What a nanobody needs to hold a bacterial lysozyme inhibitor

The target is a lysozyme inhibitor from Xanthomonadaceae, possibly one domain of the full protein.

Target sequence: MDRKLYLSSLFLVAMSGACLAGEKNGENWLVGTWVLCEDPDNSPKDSLQFNADGTGLSIRSKGNIELLHRHSGQDVQLLANANGYAIPIQLKASESFDKLMLYSEKTKNTSIYVRDDSPLAKDCSVK

Starting nanobody, numbered sequentially like the target: QVQLQESGGGLVQAGGSLTLSCAVSGLTISDYFMGWFRQAPGKEREFVAAIMGDSDLAYYTDSVKGRFTISRDNAKNTVFLQMNSLKPEDTAVYYCAALRLTTTGIGRFDTDADYWGQGTQVTVSS

A model of the two together, with the target as the first chain:
Amino acid sequence: MDRKLYLSSLFLVAMSGACLAGEKNGENWLVGTWVLCEDPDNSPKDSLQFNADGTGLSIRSKGNIELLHRHSGQDVQLLANANGYAIPIQLKASESFDKLMLYSEKTKNTSIYVRDDSPLAKDCSVK
Amino acid sequence: QVQLQESGGGLVQAGGSLTLSCAVSGLTISDYFMGWFRQAPGKEREFVAAIMGDSDLAYYTDSVKGRFTISRDNAKNTVFLQMNSLKPEDTAVYYCAALRLTTTGIGRFDTDADYWGQGTQVTVSS
Repeated sequence: MDRKLYLSSLFLVAMSGACLAGEKNGENWLVGTWVLCEDPDNSPKDSLQFNADGTGLSIRSKGNIELLHRHSGQDVQLLANANGYAIPIQLKASESFDKLMLYSEKTKNTSIYVRDDSPLAKDCSVK
Repeated sequence: QVQLQESGGGLVQAGGSLTLSCAVSGLTISDYFMGWFRQAPGKEREFVAAIMGDSDLAYYTDSVKGRFTISRDNAKNTVFLQMNSLKPEDTAVYYCAALRLTTTGIGRFDTDADYWGQGTQVTVSS
């Protein structure tokens, strides 16, 4: 098998990420790394890493926290394993899917994450 | 009426295995985060494992990782905990819990869980 043809075939069938040929998957806009960009509550800073297999991490200076994630439309549900506490977290995507918004009922403020490779990341108020 | 009924507990020697089951009625487990918690005498209830109800993705507290496996059978509406290489410190009452996937904001599975089972005793002897 030609190596270029093998890689092309294998990428389409076996090695392509969430967009496999034979599956009816939509684009998984959530997969990747998101950085905290607006933080009106001065929360512990983190980055969110989402893997295509539904696993993820909250990346923090005090240590990473494992996440499970799913999404439907603009709604994103996380379940974090915070050292013996299971923490459910709900996020909302912006209409253009370029921001993740975490609303706090306690403070009435919204924290915003953006993709680390987005132009939006250049102008974050956090770091 | 929602019921979560644990079974499969018992007495087992260290190094042994048990499989716990959580039979669920009155809800569809694929709409929920499903989890196992445990409480040893004189201690607070602690997280053991959780599975997303609409996938087979799971994670575990560090002390059981590699030894325990959470799984589900949606057709039987049942969640399982396979416990291998059991240790005396695994001795506890084990609880099944269900938390709706659409929880708002930031919470805690153990305080926000919608439903709990009655528990099943696991005792690991030396």

Everything said here about structure and binding is computed from modelled complexes of the two proteins; none of it has been measured.

The first variant carries two mutations in CDR3, the longest of the nanobody's three binding loops: glycine 105 to serine and aspartate 110 to asparagine. In the template, which for now is the starting design, Gly105 pairs backbone to backbone with the target's Gln90. Asp110 makes only slight contact with the target's Tyr85. The binder with both mutations is predicted to be a weaker hit than the template. The model gives no trustworthy placement for either new residue, so the contacts can't tell us why, and the pair can't be split into separate effects. The starting design remains the template.

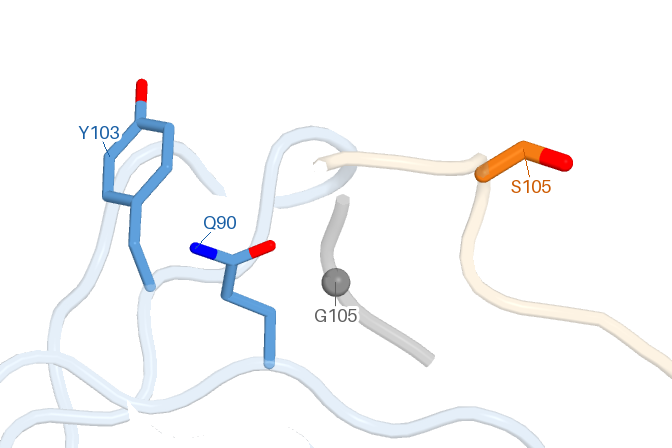
Glycine 105 to serine, with the old side chain in gray, the new one in orange and the target's Gln90 and Tyr103 in blue; the variant is laid onto the earlier design's pose. Each close-up shows one of several predicted models, with close polar atoms joined by dashes; the text goes by what most predictions agree on, which may be fewer bonds.

The next variant combines phenylalanine 33 to tyrosine, in CDR1, with threonine 103 to histidine, in CDR3. Phe33 packs against the target's Leu79, while Thr103 sits at the edge of Gln90 and does little there. When these two mutations are introduced into the template, binding to the target is predicted to improve. Tyr33 now packs on Gln77, Leu79 and Pro88 of the target, and its side chain hydrogen-bonds to the backbone of Leu78. His103 still makes only slight contact with Gln90, though its neighbour Thr104 now packs on the target's Tyr103. A likely contributor is the tyrosine hydroxyl, which gives an aromatic ring a polar partner as well, but the two mutations came together and share the credit. Both are carried forward.

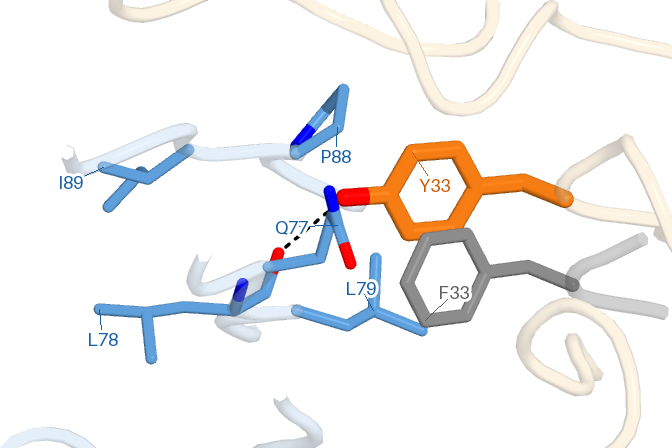
Phenylalanine 33 to tyrosine, with the target's Gln77, Leu78, Leu79, Pro88 and Ile89.

Now glycine 105 to serine comes alone, on the new template. Gly105 still has its backbone pairing with the target's Gln90. It is through this single mutation that the binder is modified, and its affinity for the target is predicted to fall. The pairing with Gln90 disappears, Ser105 only grazes the target's Leu102, and the whole binder shifts in its pose. Glycine has no side chain, so my inference is that even serine's small one is hard to fit where the two backbones run so close. The template stays as it was.

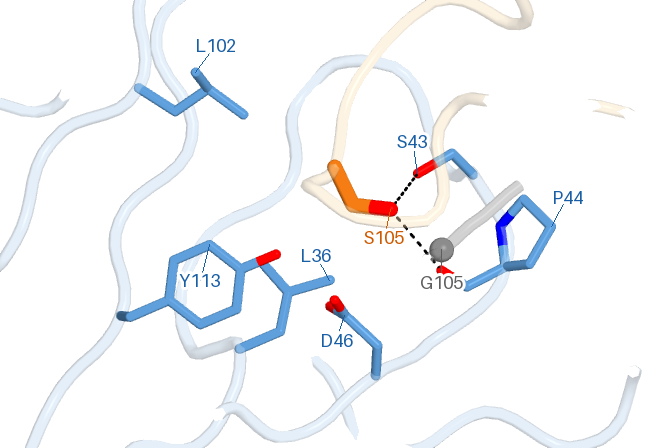
Glycine 105 to serine, with the target's Leu36, Ser43, Pro44, Asp46, Leu102 and Tyr113; the old binder is laid onto the new pose.

Next, alanine 50 to isoleucine, in CDR2, together with phenylalanine 109 to methionine, near the end of CDR3. Ala50 just reaches the target's Leu79. Phe109 does more: it pairs backbone to backbone with Ala86 of the target and packs its ring there too. The combined change is predicted to hurt binding. Ile50 does gain packing on Leu79 and Ala86, but Met109 loses both the pairing and the packing at Ala86 and is left with a slight contact to Pro88. The neighbouring Arg108 also stops packing on the target's Ile87. The losses around position 109 probably outweigh the gain at 50, although no variant here separates the two. The template is kept.

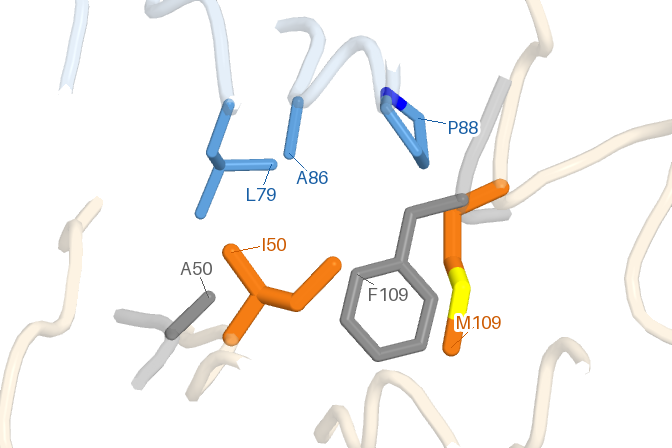
Alanine 50 to isoleucine and phenylalanine 109 to methionine, with the target's Leu79, Ala86 and Pro88.

The following variant pairs methionine 52 to isoleucine, in CDR2, with glycine 107 to valine, in CDR3. Met52 lies across a broad stretch of the target: Leu68, His69, Arg70, Gln77, Leu78 and Leu79. Gly107 pairs through its backbone with Pro88. This double variant is likely, by prediction, to bind the target more avidly than the template. Ile52 covers less ground, keeping Leu68, Arg70 and Leu79. Val107 holds the backbone pairing and adds side-chain packing on Pro88. Nearby, His103 now packs on Gln90 and Phe109 on Pro88. The likeliest reason is the extra nonpolar surface that valine offers to the proline, but the isoleucine may contribute as well. Both mutations join the template.

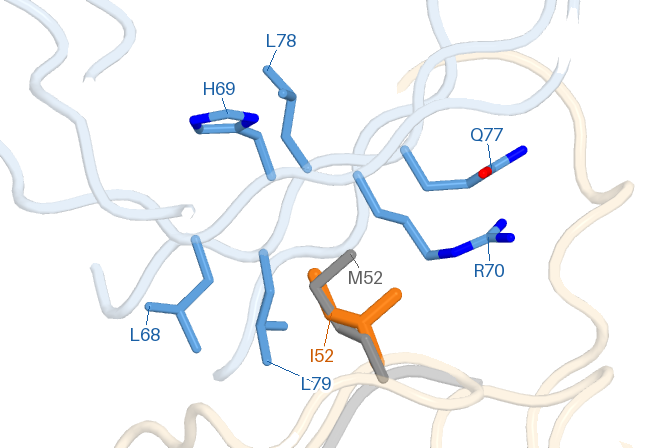
Methionine 52 to isoleucine, with the target's Leu68, His69, Arg70, Gln77, Leu78 and Leu79.

Staying in CDR3, we take threonine 104 to lysine and isoleucine 106 to leucine. Thr104 packs on the target's Tyr103, and Ile106 sits against Ile89 and Leu102, two greasy residues. Owing to this pair of mutations, the complex is predicted to weaken greatly. Neither new residue can be placed with any confidence, so there are no new contacts to reason from. Lysine is longer than threonine and charged, while leucine is as greasy as isoleucine but differently branched; which of them does the damage is open. The template stands.

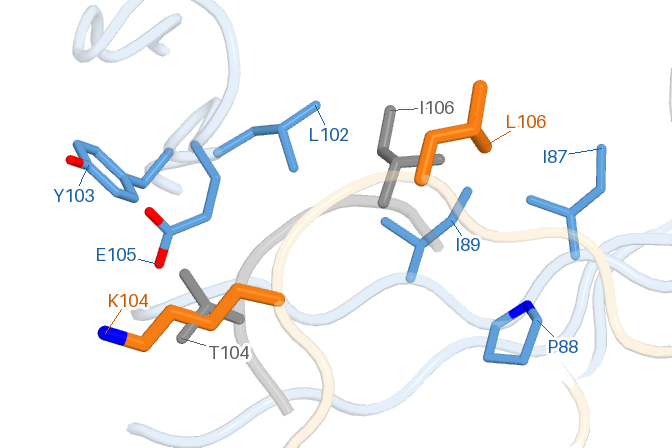
Isoleucine 106 to leucine and threonine 104 to lysine, with the target's Ile87, Pro88, Ile89, Leu102, Tyr103 and Glu105.

Next come histidine 103 to threonine and valine 107 to glycine, each restoring the residue of the starting design. His103 packs on the target's Pro88, Ile89 and Gln90; Val107 pairs with Pro88 through its backbone and packs on it too. The binder with both reversions is predicted to be a weaker hit than the template. Thr103 hardly reaches Gln90, and Gly107 keeps the backbone pairing but has no side chain to pack. Phe109 also lets go of Pro88. The simplest inference is lost side-chain surface around that proline, with the two positions sharing the blame. Histidine and valine stay.

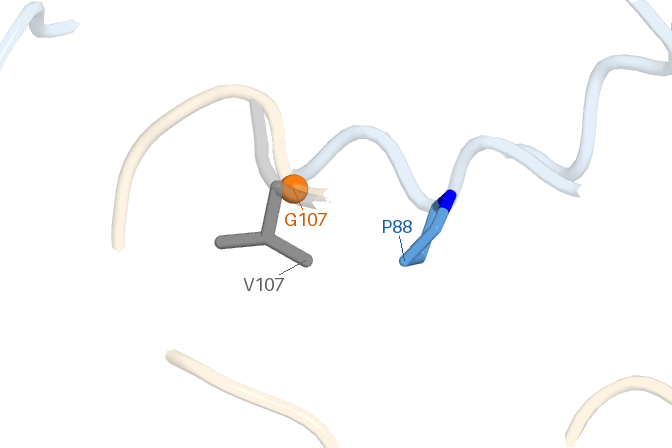
Valine 107 to glycine, with the target's Pro88.

Another variant returns tyrosine 33 to phenylalanine and adds aspartate 110 to asparagine. Tyr33 packs on Gln77, Leu79 and Pro88 and hydrogen-bonds through its side chain to the backbone of Leu78. Asp110 has only its slight contact with Tyr85. When the two are introduced into the template, binding is predicted to weaken. Phe33 still packs on Gln77 and Pro88 but loses Leu79 and, lacking a hydroxyl, the hydrogen bond. Asn110 actually gains packing on Tyr85. That points towards position 33 as the weak spot, without proving it. The template is unchanged.

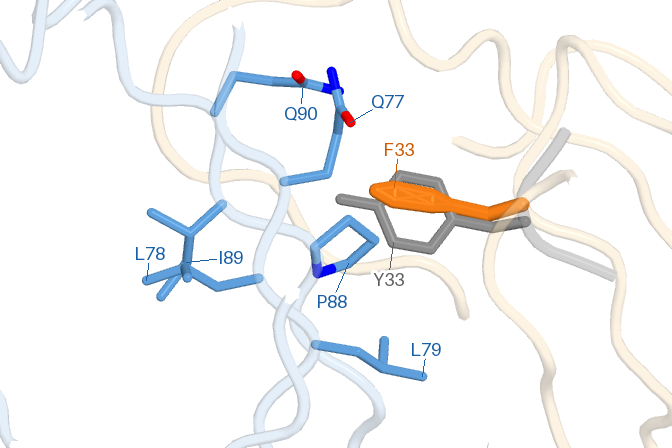
Tyrosine 33 to phenylalanine, with the target's Gln77, Leu78, Leu79, Pro88, Ile89 and Gln90.

Glycine 105 to serine now appears again, alongside phenylalanine 109 to leucine. Gly105 pairs with Gln90 backbone to backbone; Phe109 does the same with Ala86 and packs on Ala86 and Pro88. It is through these two mutations that the binder is modified, and its predicted affinity falls steeply. No reliable placement comes out for either residue, so the contacts are silent on the cause. Serine 105 was also unfavorable by itself on an earlier template, which makes it a suspect, but leucine 109 has yet to be seen alone. The template holds.

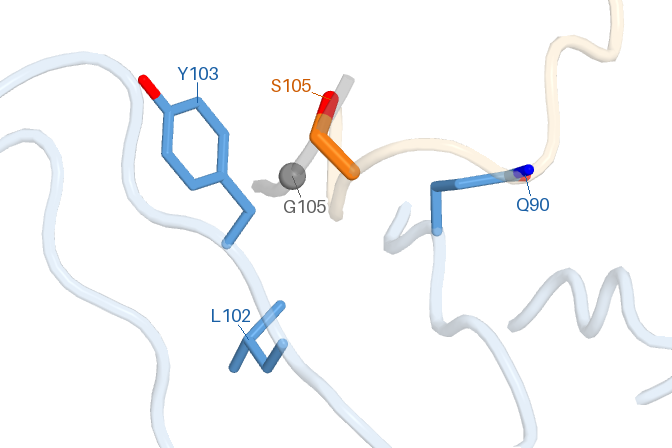
Glycine 105 to serine, with the target's Gln90, Leu102 and Tyr103; the variant is laid onto the earlier design's pose.

We turn to leucine 57 to tryptophan, in CDR2, with isoleucine 106 to methionine, in CDR3. Leu57 packs on the target's Gly54 and Leu68, and Ile106 on Ile89 and Leu102. The combined change is predicted to hurt binding badly. Again the model settles on no dependable position for either residue. Tryptophan is much bulkier than leucine, and methionine is more flexible than isoleucine; either could disturb a fitted contact, but that is conjecture. The template remains.

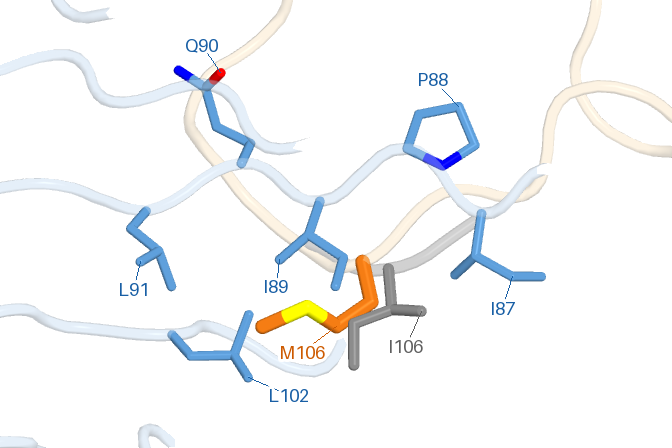
Isoleucine 106 to methionine, with the target's Ile87, Pro88, Ile89, Gln90, Leu91 and Leu102; the variant is laid onto the earlier design's pose.

The next pair is isoleucine 52 to asparagine and glycine 105 to alanine. Ile52 packs on Leu68, Arg70 and Leu79, and Gly105 keeps its pairing with Gln90. This variant is likely, by prediction, to bind the target far less avidly than the template. The binder lands in a different pose, where Asn52 has no lasting contact with the target and Ala105 only brushes Ser43, Pro44 and Leu102. A polar asparagine is a poor replacement for isoleucine against leucines, and alanine, like serine, puts a side chain where there was none. Either may be responsible. The template is retained.

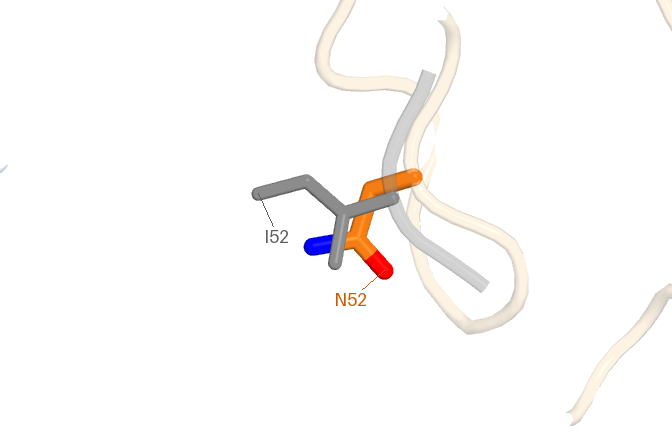
Isoleucine 52 to asparagine, with the old binder laid onto the new pose; no target residue is close enough to be drawn.

Tyrosine 33 to histidine is a single mutation, so it can be read directly. Tyr33 has the contacts we know: Gln77, Leu79 and Pro88, plus the hydrogen bond to the backbone of Leu78. Owing to this one change, the complex is predicted to weaken greatly. The pose is different, and His33 finds no stable contact on the target. Histidine is smaller and more polar than tyrosine, so it probably cannot replace that mix of aromatic packing and hydrogen bonding. Tyrosine stays.

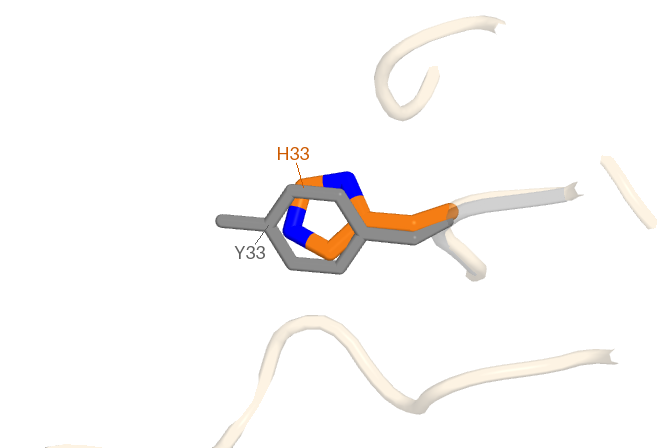
Tyrosine 33 to histidine, with the old binder laid onto the new pose; no target residue is close enough to be drawn.

Another single mutation: tyrosine 59 to threonine, at the end of CDR2. Tyr59 packs on Glu66, Leu67, Leu68, Ala80 and Asn81, and its side chain hydrogen-bonds to the backbone of Glu66 and Leu67. The binder with threonine here is predicted to be a far stronger hit than the template. Thr59 touches fewer residues, packing on Leu68 and Leu79 and hydrogen-bonding to Asn81. Meanwhile Phe47 packs on Gly84 and Ile52 on Gln77. Perhaps the smaller side chain lets its neighbours sit closer, though the contacts alone don't account for so large a gain. Threonine 59 enters the template.

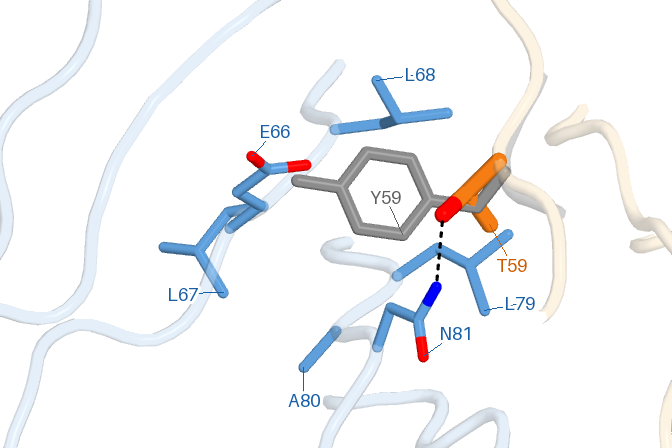
Tyrosine 59 to threonine, with the target's Glu66, Leu67, Leu68, Leu79, Ala80 and Asn81.

Now phenylalanine 109 to leucine by itself. Phe109 pairs with the backbone of Ala86 and packs on Ala86 and Pro88. When the mutation is introduced into the template, predicted binding is left essentially unchanged. Leu109 reproduces every one of those contacts, which fits: both side chains are nonpolar, and the pairing belongs to the backbone. This also makes serine 105 the likelier culprit in the earlier pair. With no gain, the template keeps phenylalanine.

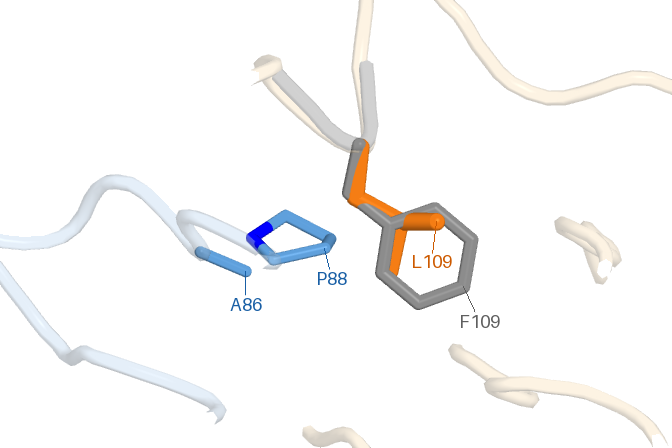
Phenylalanine 109 to leucine, with the target's Ala86 and Pro88.

Finally, threonine 104 to serine. Thr104 packs on the target's Tyr103 and Glu105. It is through this mutation that the binder is modified, and its predicted affinity holds steady. Ser104 loses Tyr103 but packs on Glu105 and hydrogen-bonds to it, while Thr59 adds packing on Asn81. The likely reading is a small trade that evens out. Threonine stays.

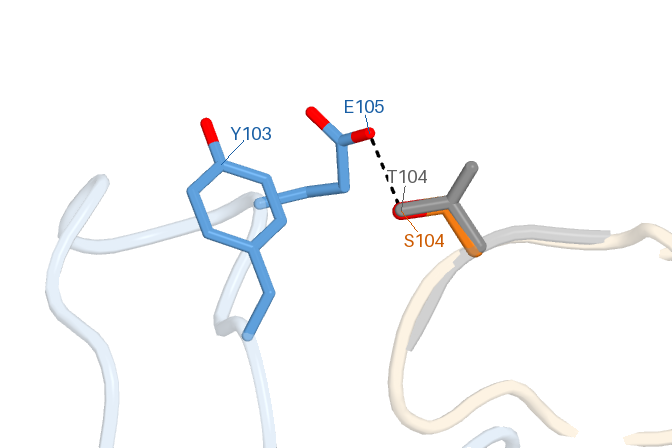
Threonine 104 to serine, with the target's Tyr103 and Glu105; the old binder is laid onto the new pose.

The overall best is therefore the template with Tyr33, Ile52, Thr59, His103 and Val107, predicted to bind far better than the starting design.

Final sequence: QVQLQESGGGLVQAGGSLTLSCAVSGLTISDYYMGWFRQAPGKEREFVAAIIGDSDLATYTDSVKGRFTISRDNAKNTVFLQMNSLKPEDTAVYYCAALRLTHTGIVRFDTDADYWGQGTQVTVSS

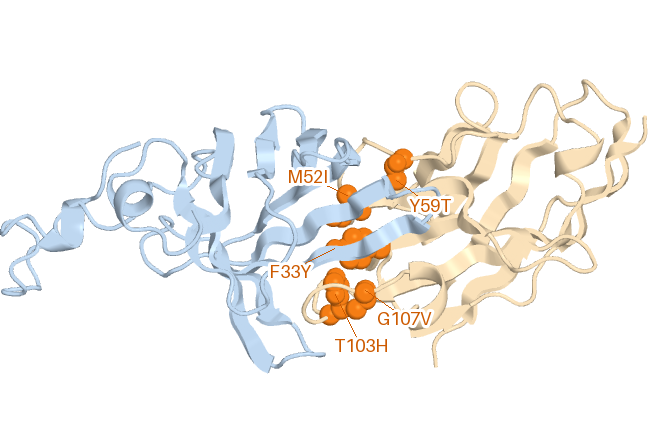
The whole final complex, with the target in pale blue, the binder in pale orange and the side chains that differ from the start as orange spheres.

So what does this target want from a binder? The predictions favor a CDR3 that runs its backbone along the target's strand from Ala86 to Gln90, pairing through positions 105, 107 and 109. Position 105 should stay glycine: serine alone is unfavorable, and every variant with serine or alanine there does worse. Position 109 accepts phenylalanine or leucine, while methionine looks doubtful. Valine at 107 and histidine at 103 appear to help around Pro88, though they were never tested apart. Isoleucine at 106 suits the greasy pocket of Ile89 and Leu102; leucine and methionine both appear in much weaker variants, each with a partner mutation. At 104, a small hydroxyl residue is enough, and lysine is a risk.

On the other side of the interface, position 33 calls for tyrosine, an aromatic ring with a hydroxyl, and histidine is clearly disfavored. Position 59 prefers compact threonine to tyrosine. Position 52 seems to want a nonpolar side chain against Leu68 and Leu79, and leucine at 57 looks safer than tryptophan, with the same doubt about partners. Asp54, which forms a salt bridge with the target's Arg70, was never varied, but its opposite charge is a sensible thing to keep. Above all, the predictions warn against side chains at the tight backbone pairing and against polar swaps where the target is greasy.